The target is a heavy metal-associated domain-containing protein from Xanthocytophaga flavus: MYIRSVLLVAVLSTVVAKGQQLNLMEIGIDGLTCSLCSRSVEMSLRKLDFVQTVYMDLEKTQGRIYFKPELDPQPDKIAQAVKNAGYSVRFLTAVFRLTAGSSKGKCFSIGKNTFQILPFRPDLTWSARHAAKENRSVVQANPVGLDEQAFRFIGKQYLTKTEYTRYRKTILEPTPDSCKGSSVYKITPIDPQ

The starting binder was a nanobody (VHH): EVQLVESGGGLVQPGGSLRLSCTTSTSISSLLAVGWYRQAPGKQRELVASITSGGSTNYADSMKGRFTISRDNARNTVFLEMNNLTTEDTAVYYCNAYYSGEYYRIYRYWGQGTQVTVSS

Computed backbone of the complex, before any changes:
């Protein structure tokens, strides 16, 4: 007499509230013309203690950066690492997983970092794309997840000189009191195309 | 889906003026920004002007002083007033709009374009 064993797969369906998370950054680099140049930037980025992995793309003149989960990334140190390697930053972007309702806030926090959302500027989004062709890597860094969004870092260290000069007044607007914290980084959403 | 319809293009003599209109199917006050781009034959599409939901305007350097972007929220229409036109302003002019969804997701929409020809 066979007892039909019903395999009770106890999938522990925990209702885990998804927290905000920084998934990756992409850094665009001017003057990246050769594999040795690319390696130099890669090594400089890998020296940062919060960096887990770096993937360089010489054709797109950019790097993709993944972070250690226990540490808070420092975007300003990423930009400085490119400068220390002898190159200029073209852009810095990040992909975040966000919680429902976050789209109404002026900022959000992950660890000790606060990210202040500046008003959308279509011309800053447009300039983050590669010159003669749309930069698919910036758009493709906008992940498949429905709760994820890409942002561009806004500041002197992340913008070209022309971009910074053009938008300085908007960039220097005061941080709202509700967004003050120990480390505040200004960002704006990116057009996914 | 946001639909955009451009109008007001045509033939104009050098030194002349045109007013382009872009009518949106959605309230303009609910859009992040509306902008005008242009594309001359053999060239890439370039920004001309944009206006945000908060009323901030931006102009490409080559258009400063000659072009004015404005909006009429009641008519869901954004205007581009172009003055002192030259043959270098000959292009197809496109309206575009940006909408923000959940998670700050950005959606971009384009109109079909309207031809502006500056010729004597």
């Amino acid at each position: 007499m066979y007892i039909r064993s019903v395999l009770l797969v106890a999938v522990l369906s925990t209702v885990v509230a998804k927290g905000q998370q920084l998934n990756l950054m992409e850094i665009g680099i001017d003057g990246l013309t050769c594999s040795l140049c690319s390696r130099s930037v890669e090594m400089s980025l890998r020296k940062l203690d919060f960096v887990q992995t770096v993937y360089m793309d010489l054709e797109k003149t950019q790097g993709r950066i993944y972070f250690k989960p226990e540490l808070d990334p420092q975007p300003d140190k990423i930009a400085q690492a490119v400068k220390n390697a002898g190159y200029s930053v073209r852009f810095l972007t990040a992909v975040f997983r966000l919680t429902a309702g976050s789209s109404k806030g002026k900022c959000f926090s992950i660890g000790k970092n606060t990210f202040q959302i500046l008003p959308f500027r279509p011309d800053l989004t447009w300039s983050a794309r590669h010159a003669a062709k749309e930069n698919r890597s910036v758009v493709q860094a906008n992940p498949v997840g429905l709760d994820e969004q890409a942002f561009r870092f806004i500041g002197k260290q992340y913008l070209t000189k022309t971009e910074y000069t053009r938008y300085r007044k908007t960039i220097l607007e005061p941080t709202p009191d509700s967004c003050k914290g120990s480390s505040v980084y200004k960002i704006t959403p990116i057009d996914p195309q | 889906e946001v639909q955009l319809v451009e109008s007001g293009g045509g033939l104009v003599q050098p030194g002349g003026s045109l007013r382009l209109s872009c009518t949106t199917s959605t309230s303009i006050s609910s859009l992040l920004a509306v902008g005008w781009y242009r594309q001359a034959p053999g060239k890439q599409r370039e920004l001309v002007a944009s206006i945000t939901s908060g009323g901030s305007t931006n102009y490409a350097d080559s258009m400063k002083g000659r072009f004015t972007i404005s909006r009429d929220n009641a008519r869901n229409t954004v205007f581009l007033e172009m003055n002192n036109l030259t043959t270098e302003d000959t292009a197809v002019y496109y309206c575009n709009a940006y909408y923000s969804g959940e998670y700050y997701r950005i959606y971009r929409y384009w109109g079909q374009g309207t031809q502006v020809t500056v010729s004597s």

The site centred on target Phe120, Pro122, Asp123 and Trp126, together with Pro189 to Gln193 at the C-terminus. The binder's CDR1 lay against Phe120 and Pro122, while CDR2 and the framework met Asp123, Trp126 and Arg166. CDR3 covered the most ground, reaching from target Phe120 and Asp191 to the loops around Ala100 and Leu146. Numbering is sequential along each chain and follows no antibody scheme. All structures and binding outcomes here are in silico predictions, not measurements. Each trial was compared with the parent sequence, meaning the best design up to that point.

Trial 1, Y103F, was predicted to be tolerated, and the parent sequence was kept. The binder's Tyr103 had rested against target Leu98, Thr99, Ala100, Leu146 and Asp147. Phenylalanine retained all but Leu146, and its backbone hydrogen-bonded to target Ser103, so the tyrosine hydroxyl seemed dispensable.

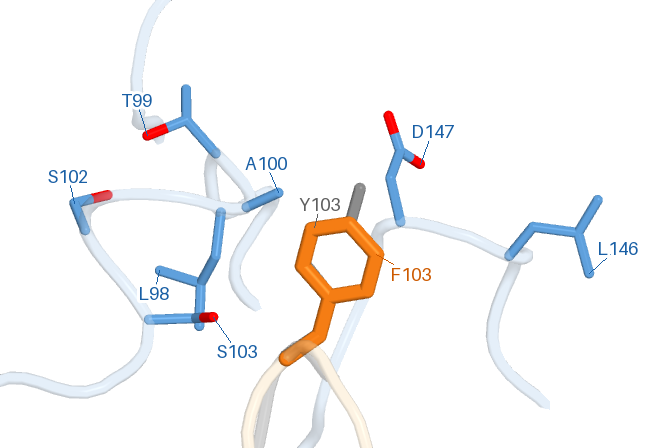
Y103F, with the old side chain in gray, the new one in orange and target residues including Leu98, Ala100 and Asp147 in blue. Dashes in these pictures mark polar contacts in a single prediction; the text goes by what most predictions agree on, which may be fewer bonds.

In trial 2, G54D made computed binding go up, and the variant became the parent sequence. Neither glycine nor aspartate at this CDR2 position held a consistent contact with the target, so the contacts did not explain the gain.

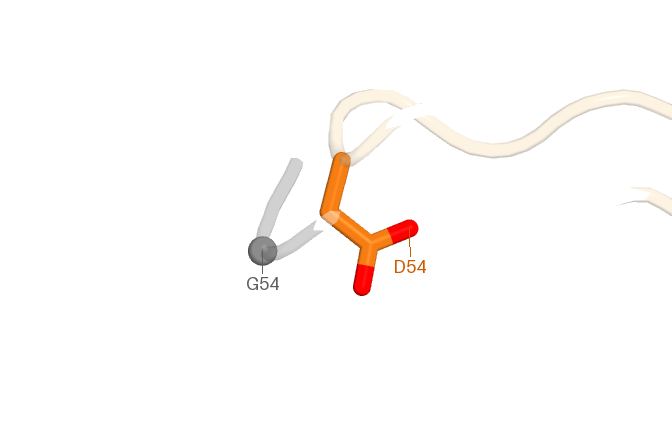
G54D, with no target residue near enough to be drawn.

Trial 3 tested R105T, and the predicted effect was negative. Arg105 in CDR3 had hydrogen-bonded to the backbone of target Gly145, Leu146 and Glu148, whereas threonine only grazed target Gln149. A short, branched side chain probably could not reach that loop.

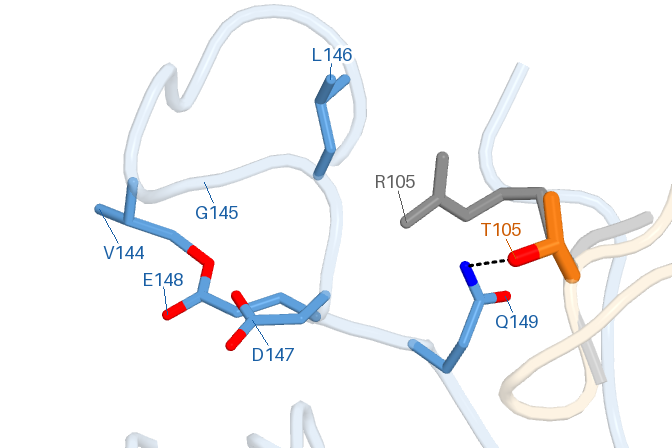
R105T beside the target stretch from Val144 to Gln149.

With Y98D in trial 4, computed binding went down sharply. The binder's Tyr98 had lain against target Phe120, Pro122, Thr125 and Asp191, and the variant could not be placed reliably. Losing a broad ring while bringing a negative charge toward Asp191 was a plausible cause.

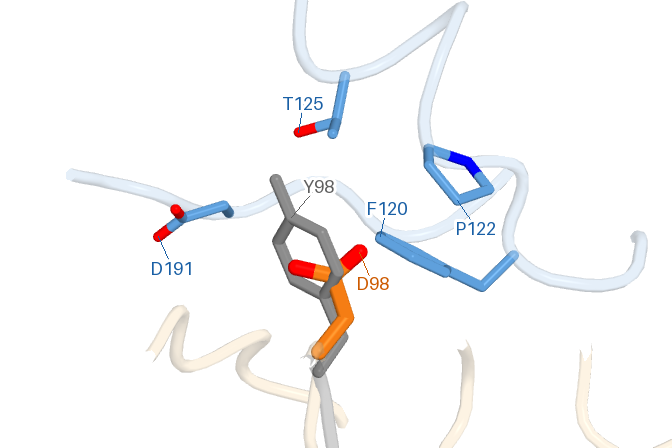
Y98D overlaid on the parent's pose, with target Phe120, Pro122, Thr125 and Asp191.

N58D, in trial 5, left computed binding about level and was not kept. Asn58 in CDR2 had touched target Asp123, and the substitution put two negative charges close together. Any repulsion was apparently small or offset, perhaps by nearby target arginines.

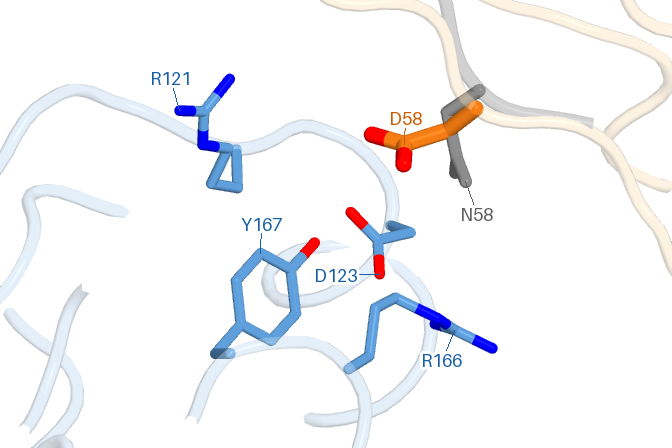
N58D near target Arg121, Asp123, Arg166 and Tyr167.

Trial 6, Y98R, was predicted to be severely damaging. Arginine could in principle pair with target Asp191, but no dependable binding arrangement emerged. With both charges faring so badly, the likely requirement was tyrosine's aromatic surface against target Phe120 and Pro122.

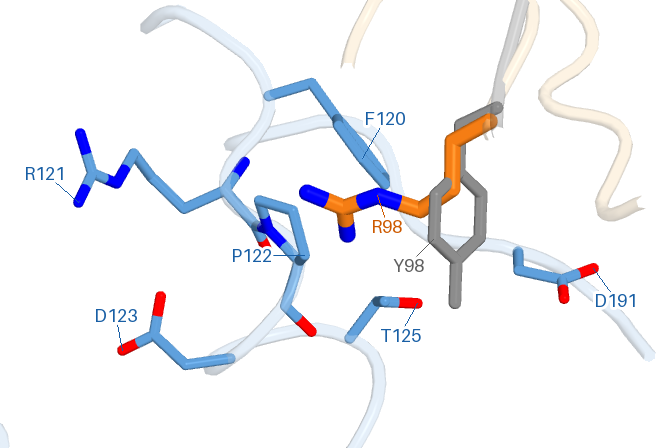
Y98R overlaid on the parent's pose, with target residues including Phe120, Pro122 and Asp191.

The predicted effect of Y104E in trial 7 was neutral, so tyrosine stayed. The binder's Tyr104 had contacted target Ile117 and Phe151 and hydrogen-bonded to the backbone of Ser102, Ser103 and Gly105. Glutamate still touched Ile117 and Phe151, bonded to Ser103 and added a salt bridge with target Lys106, which may have made up for the lost ring.

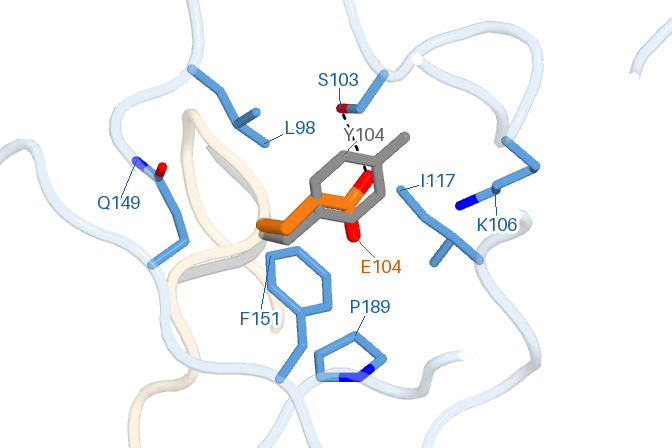
Y104E among target residues including Ser103, Lys106, Ile117 and Phe151.

Trial 8 introduced L32N and gave a poorer predicted binder. Leu32 in CDR1 had leaned on target Phe120, while asparagine made no lasting contact. The two side chains are similar in size, which suggested that the phenyl ring needed a nonpolar neighbour.

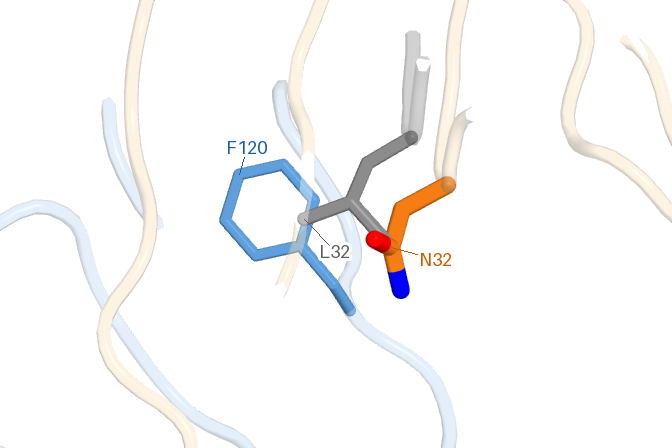
L32N next to target Phe120.

In trial 9, R105K was predicted to be tolerated, without displacing the parent sequence. Lysine kept the hydrogen bonds to the backbone of target Gly145 and Glu148, and still touched Leu146 although it no longer bonded to it. Set beside threonine, this pointed to a need for a long, positively charged donor that can reach backbone carbonyls.

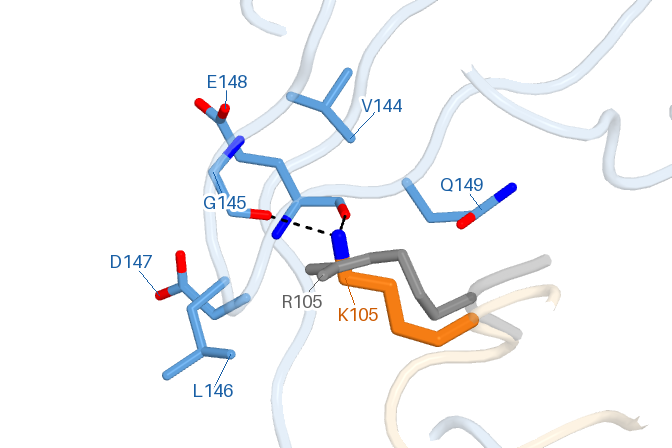
R105K beside target residues including Gly145, Leu146 and Glu148.

Computed binding went down with I106L in trial 10. Both isomers contacted target Phe120, Pro189, Ile190 and Asp191, and the binder's Tyr98 even gained a hydrogen bond to Asp191. The contacts alone did not account for the loss, though isoleucine's branching close to the backbone may have fitted this spot better.

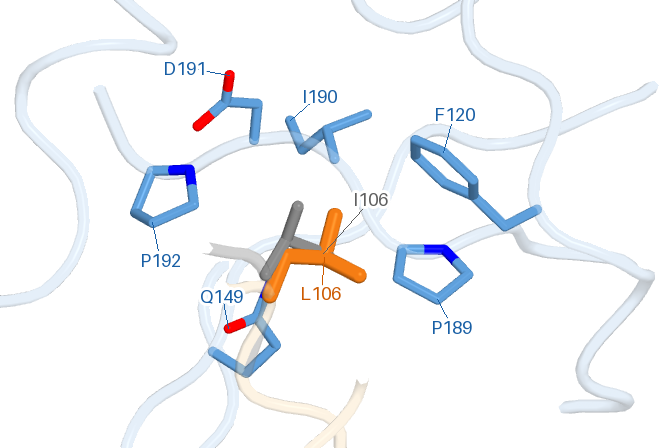
I106L with target residues including Phe120, Pro189, Ile190 and Asp191.

Trial 11, I106Y, produced a far poorer predicted binder. Isoleucine had sat between target Phe120 and the Pro189 to Asp191 segment, but with tyrosine the binder's placement became uncertain. A space that was sensitive even to leucine probably had no room for an aromatic ring.

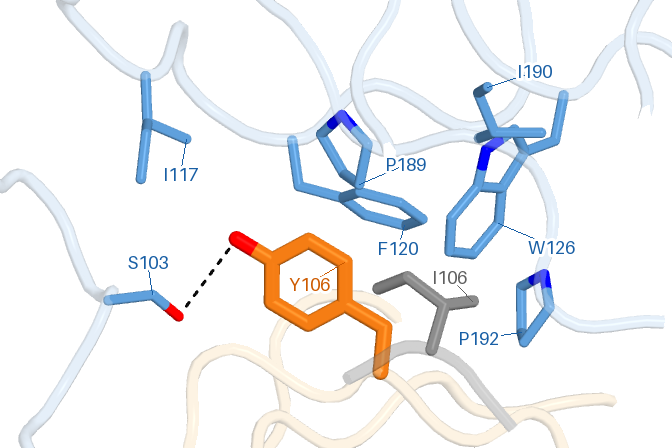
I106Y with target residues including Ile117, Phe120, Trp126 and Pro189.

Y103G in trial 12 made little difference to computed binding and was not carried forward. The ring's contacts with target Leu98, Thr99, Ala100 and Asp147 disappeared, and glycine merely brushed target Ser103, Lys104 and Gln149. A side chain can evidently look well engaged while adding little to predicted binding.

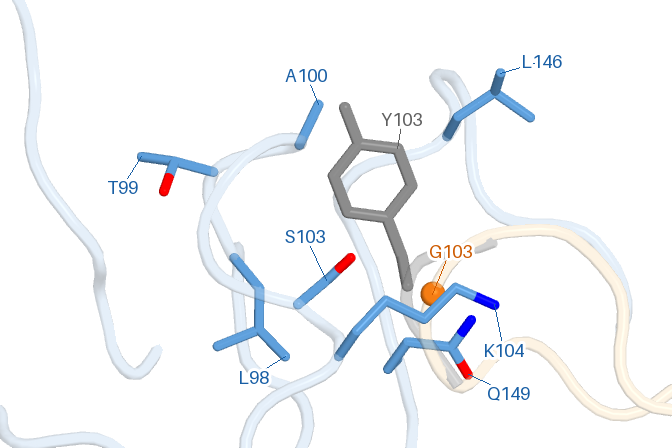
Y103G near target residues including Leu98, Thr99, Ala100 and Ser103.

Trial 13, N58H, was predicted to be advantageous, and it joined G54D in the parent sequence. Asparagine had touched only target Asp123, whereas histidine also reached target Arg166. Its flat, mostly neutral ring can both donate and accept hydrogen bonds, which may suit a position between opposite charges.

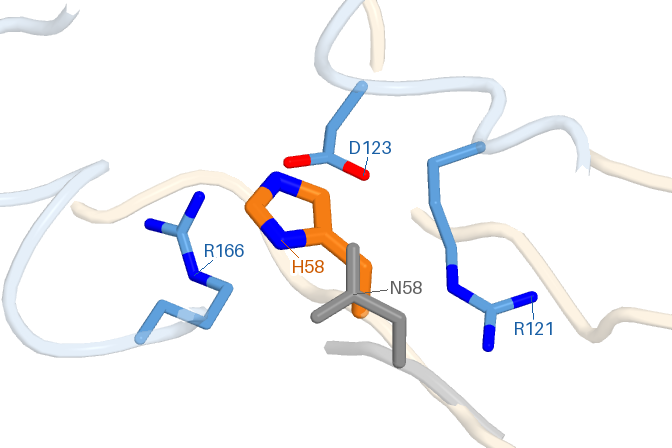
N58H with target Arg121, Asp123 and Arg166.

For R108Y in trial 14, the predicted effect was negative. The binder's Arg108 had formed a salt bridge with target Asp191, and tyrosine kept the contact without the charge pairing. Other contacts rearranged, including a new hydrogen bond from binder His58 to target Arg166, but the missing salt bridge was the simplest explanation.

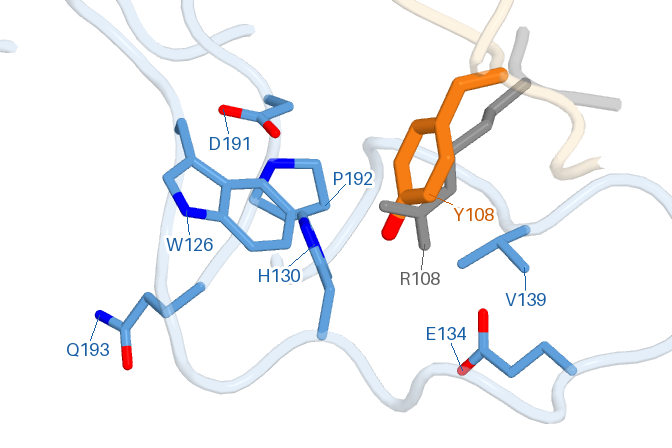
R108Y with target residues including Trp126, Asp191 and Gln193.

Trial 15 was the reversion D54G, and computed binding fell. In this parent sequence, Asp54 made marginal contact with target Arg121, which glycine lacked. Binder Thr52 also lost touch with target Pro122, as did binder Tyr98 with target Thr125. Aspartate may have helped seat CDR2 through a loose attraction to the arginine.

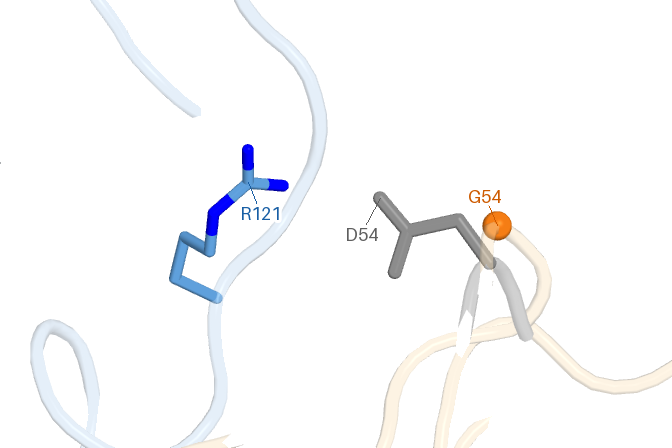
D54G near target Arg121.

A33M, in trial 16, was predicted to be highly damaging. Methionine still touched target Pro122, as alanine had, but the binder shifted. Its Ser50 and Thr52 came away from Pro122 and its Arg45 from target Trp126, while CDR3 picked up contacts elsewhere. The longer side chain probably acted as a wedge where alanine had allowed a close approach.

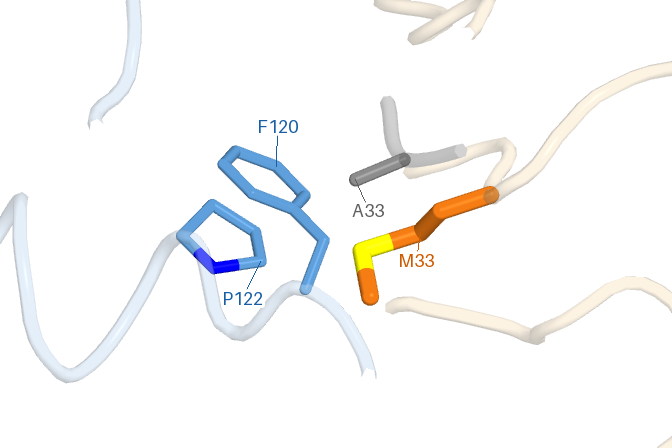
A33M against target Phe120 and Pro122.

Trial 17 tried D54S, which gave a poorer predicted binder. Serine had no consistent target contact, and the same Thr52 and Tyr98 contacts on the binder lapsed as with glycine. Since a small polar residue could not stand in for aspartate, the charge seemed to matter, although the contact with target Arg121 was too faint to be sure.

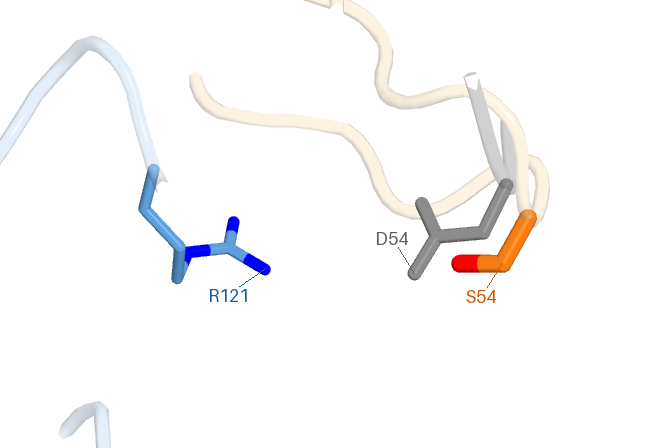
D54S near target Arg121.

In trial 18, H58K had a strongly negative predicted effect. Histidine had spanned target Asp123 and Arg166, while lysine lost Arg166 and only skimmed Asp123. The binder also gave up contacts with target Pro122, Thr125 and Trp126. Repulsion from Arg166 may have contributed, given that asparagine, aspartate and histidine had all been accommodated here.

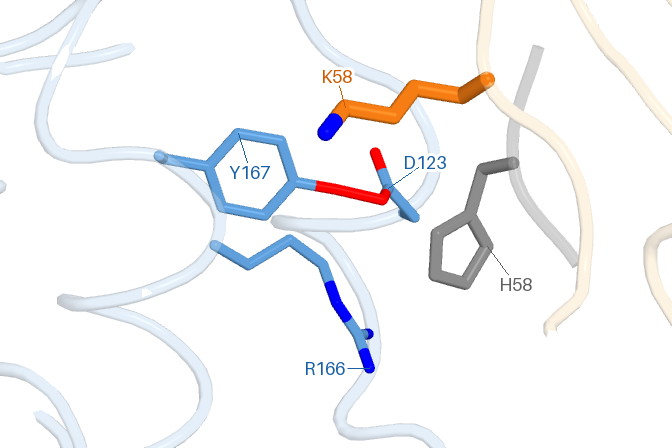
H58K with target Asp123, Arg166 and Tyr167.

The best design was G54D+N58H, from trial 13. It was a far better predicted binder than the starting nanobody, with an interface modelled at moderate confidence.

Its sequence was: EVQLVESGGGLVQPGGSLRLSCTTSTSISSLLAVGWYRQAPGKQRELVASITSDGSTHYADSMKGRFTISRDNARNTVFLEMNNLTTEDTAVYYCNAYYSGEYYRIYRYWGQGTQVTVSS

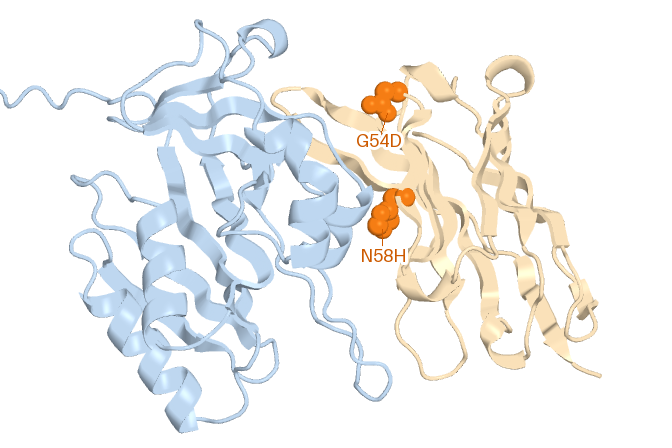
The whole complex, with the target in pale blue, the binder in pale orange and the G54D+N58H side chains as orange spheres.

The predictions favored a close, largely nonpolar fit around target Phe120, Pro122 and Pro189. On the binder, that meant a hydrophobic Leu32, a small Ala33, an aromatic Tyr98 and the particular shape of Ile106. Around this core they favored arginine or lysine at binder position 105 for the target backbone from Gly145 to Glu148, and Arg108 for target Asp191. The gains came from CDR2, with histidine at 58 between target Asp123 and Arg166 and aspartate at 54, possibly drawn toward target Arg121. Binder positions 103 and 104 accepted the substitutions tried, while the framework residues covering target Trp126 went untested.

The changes most clearly disfavored by the predictions were a charge of either sign at binder position 98, added bulk at 33 or 106, and lysine at 58. Smaller but clear predicted losses came from a polar residue at 32, a short one at 105, leucine at 106, or removing the charge at 54 or 108.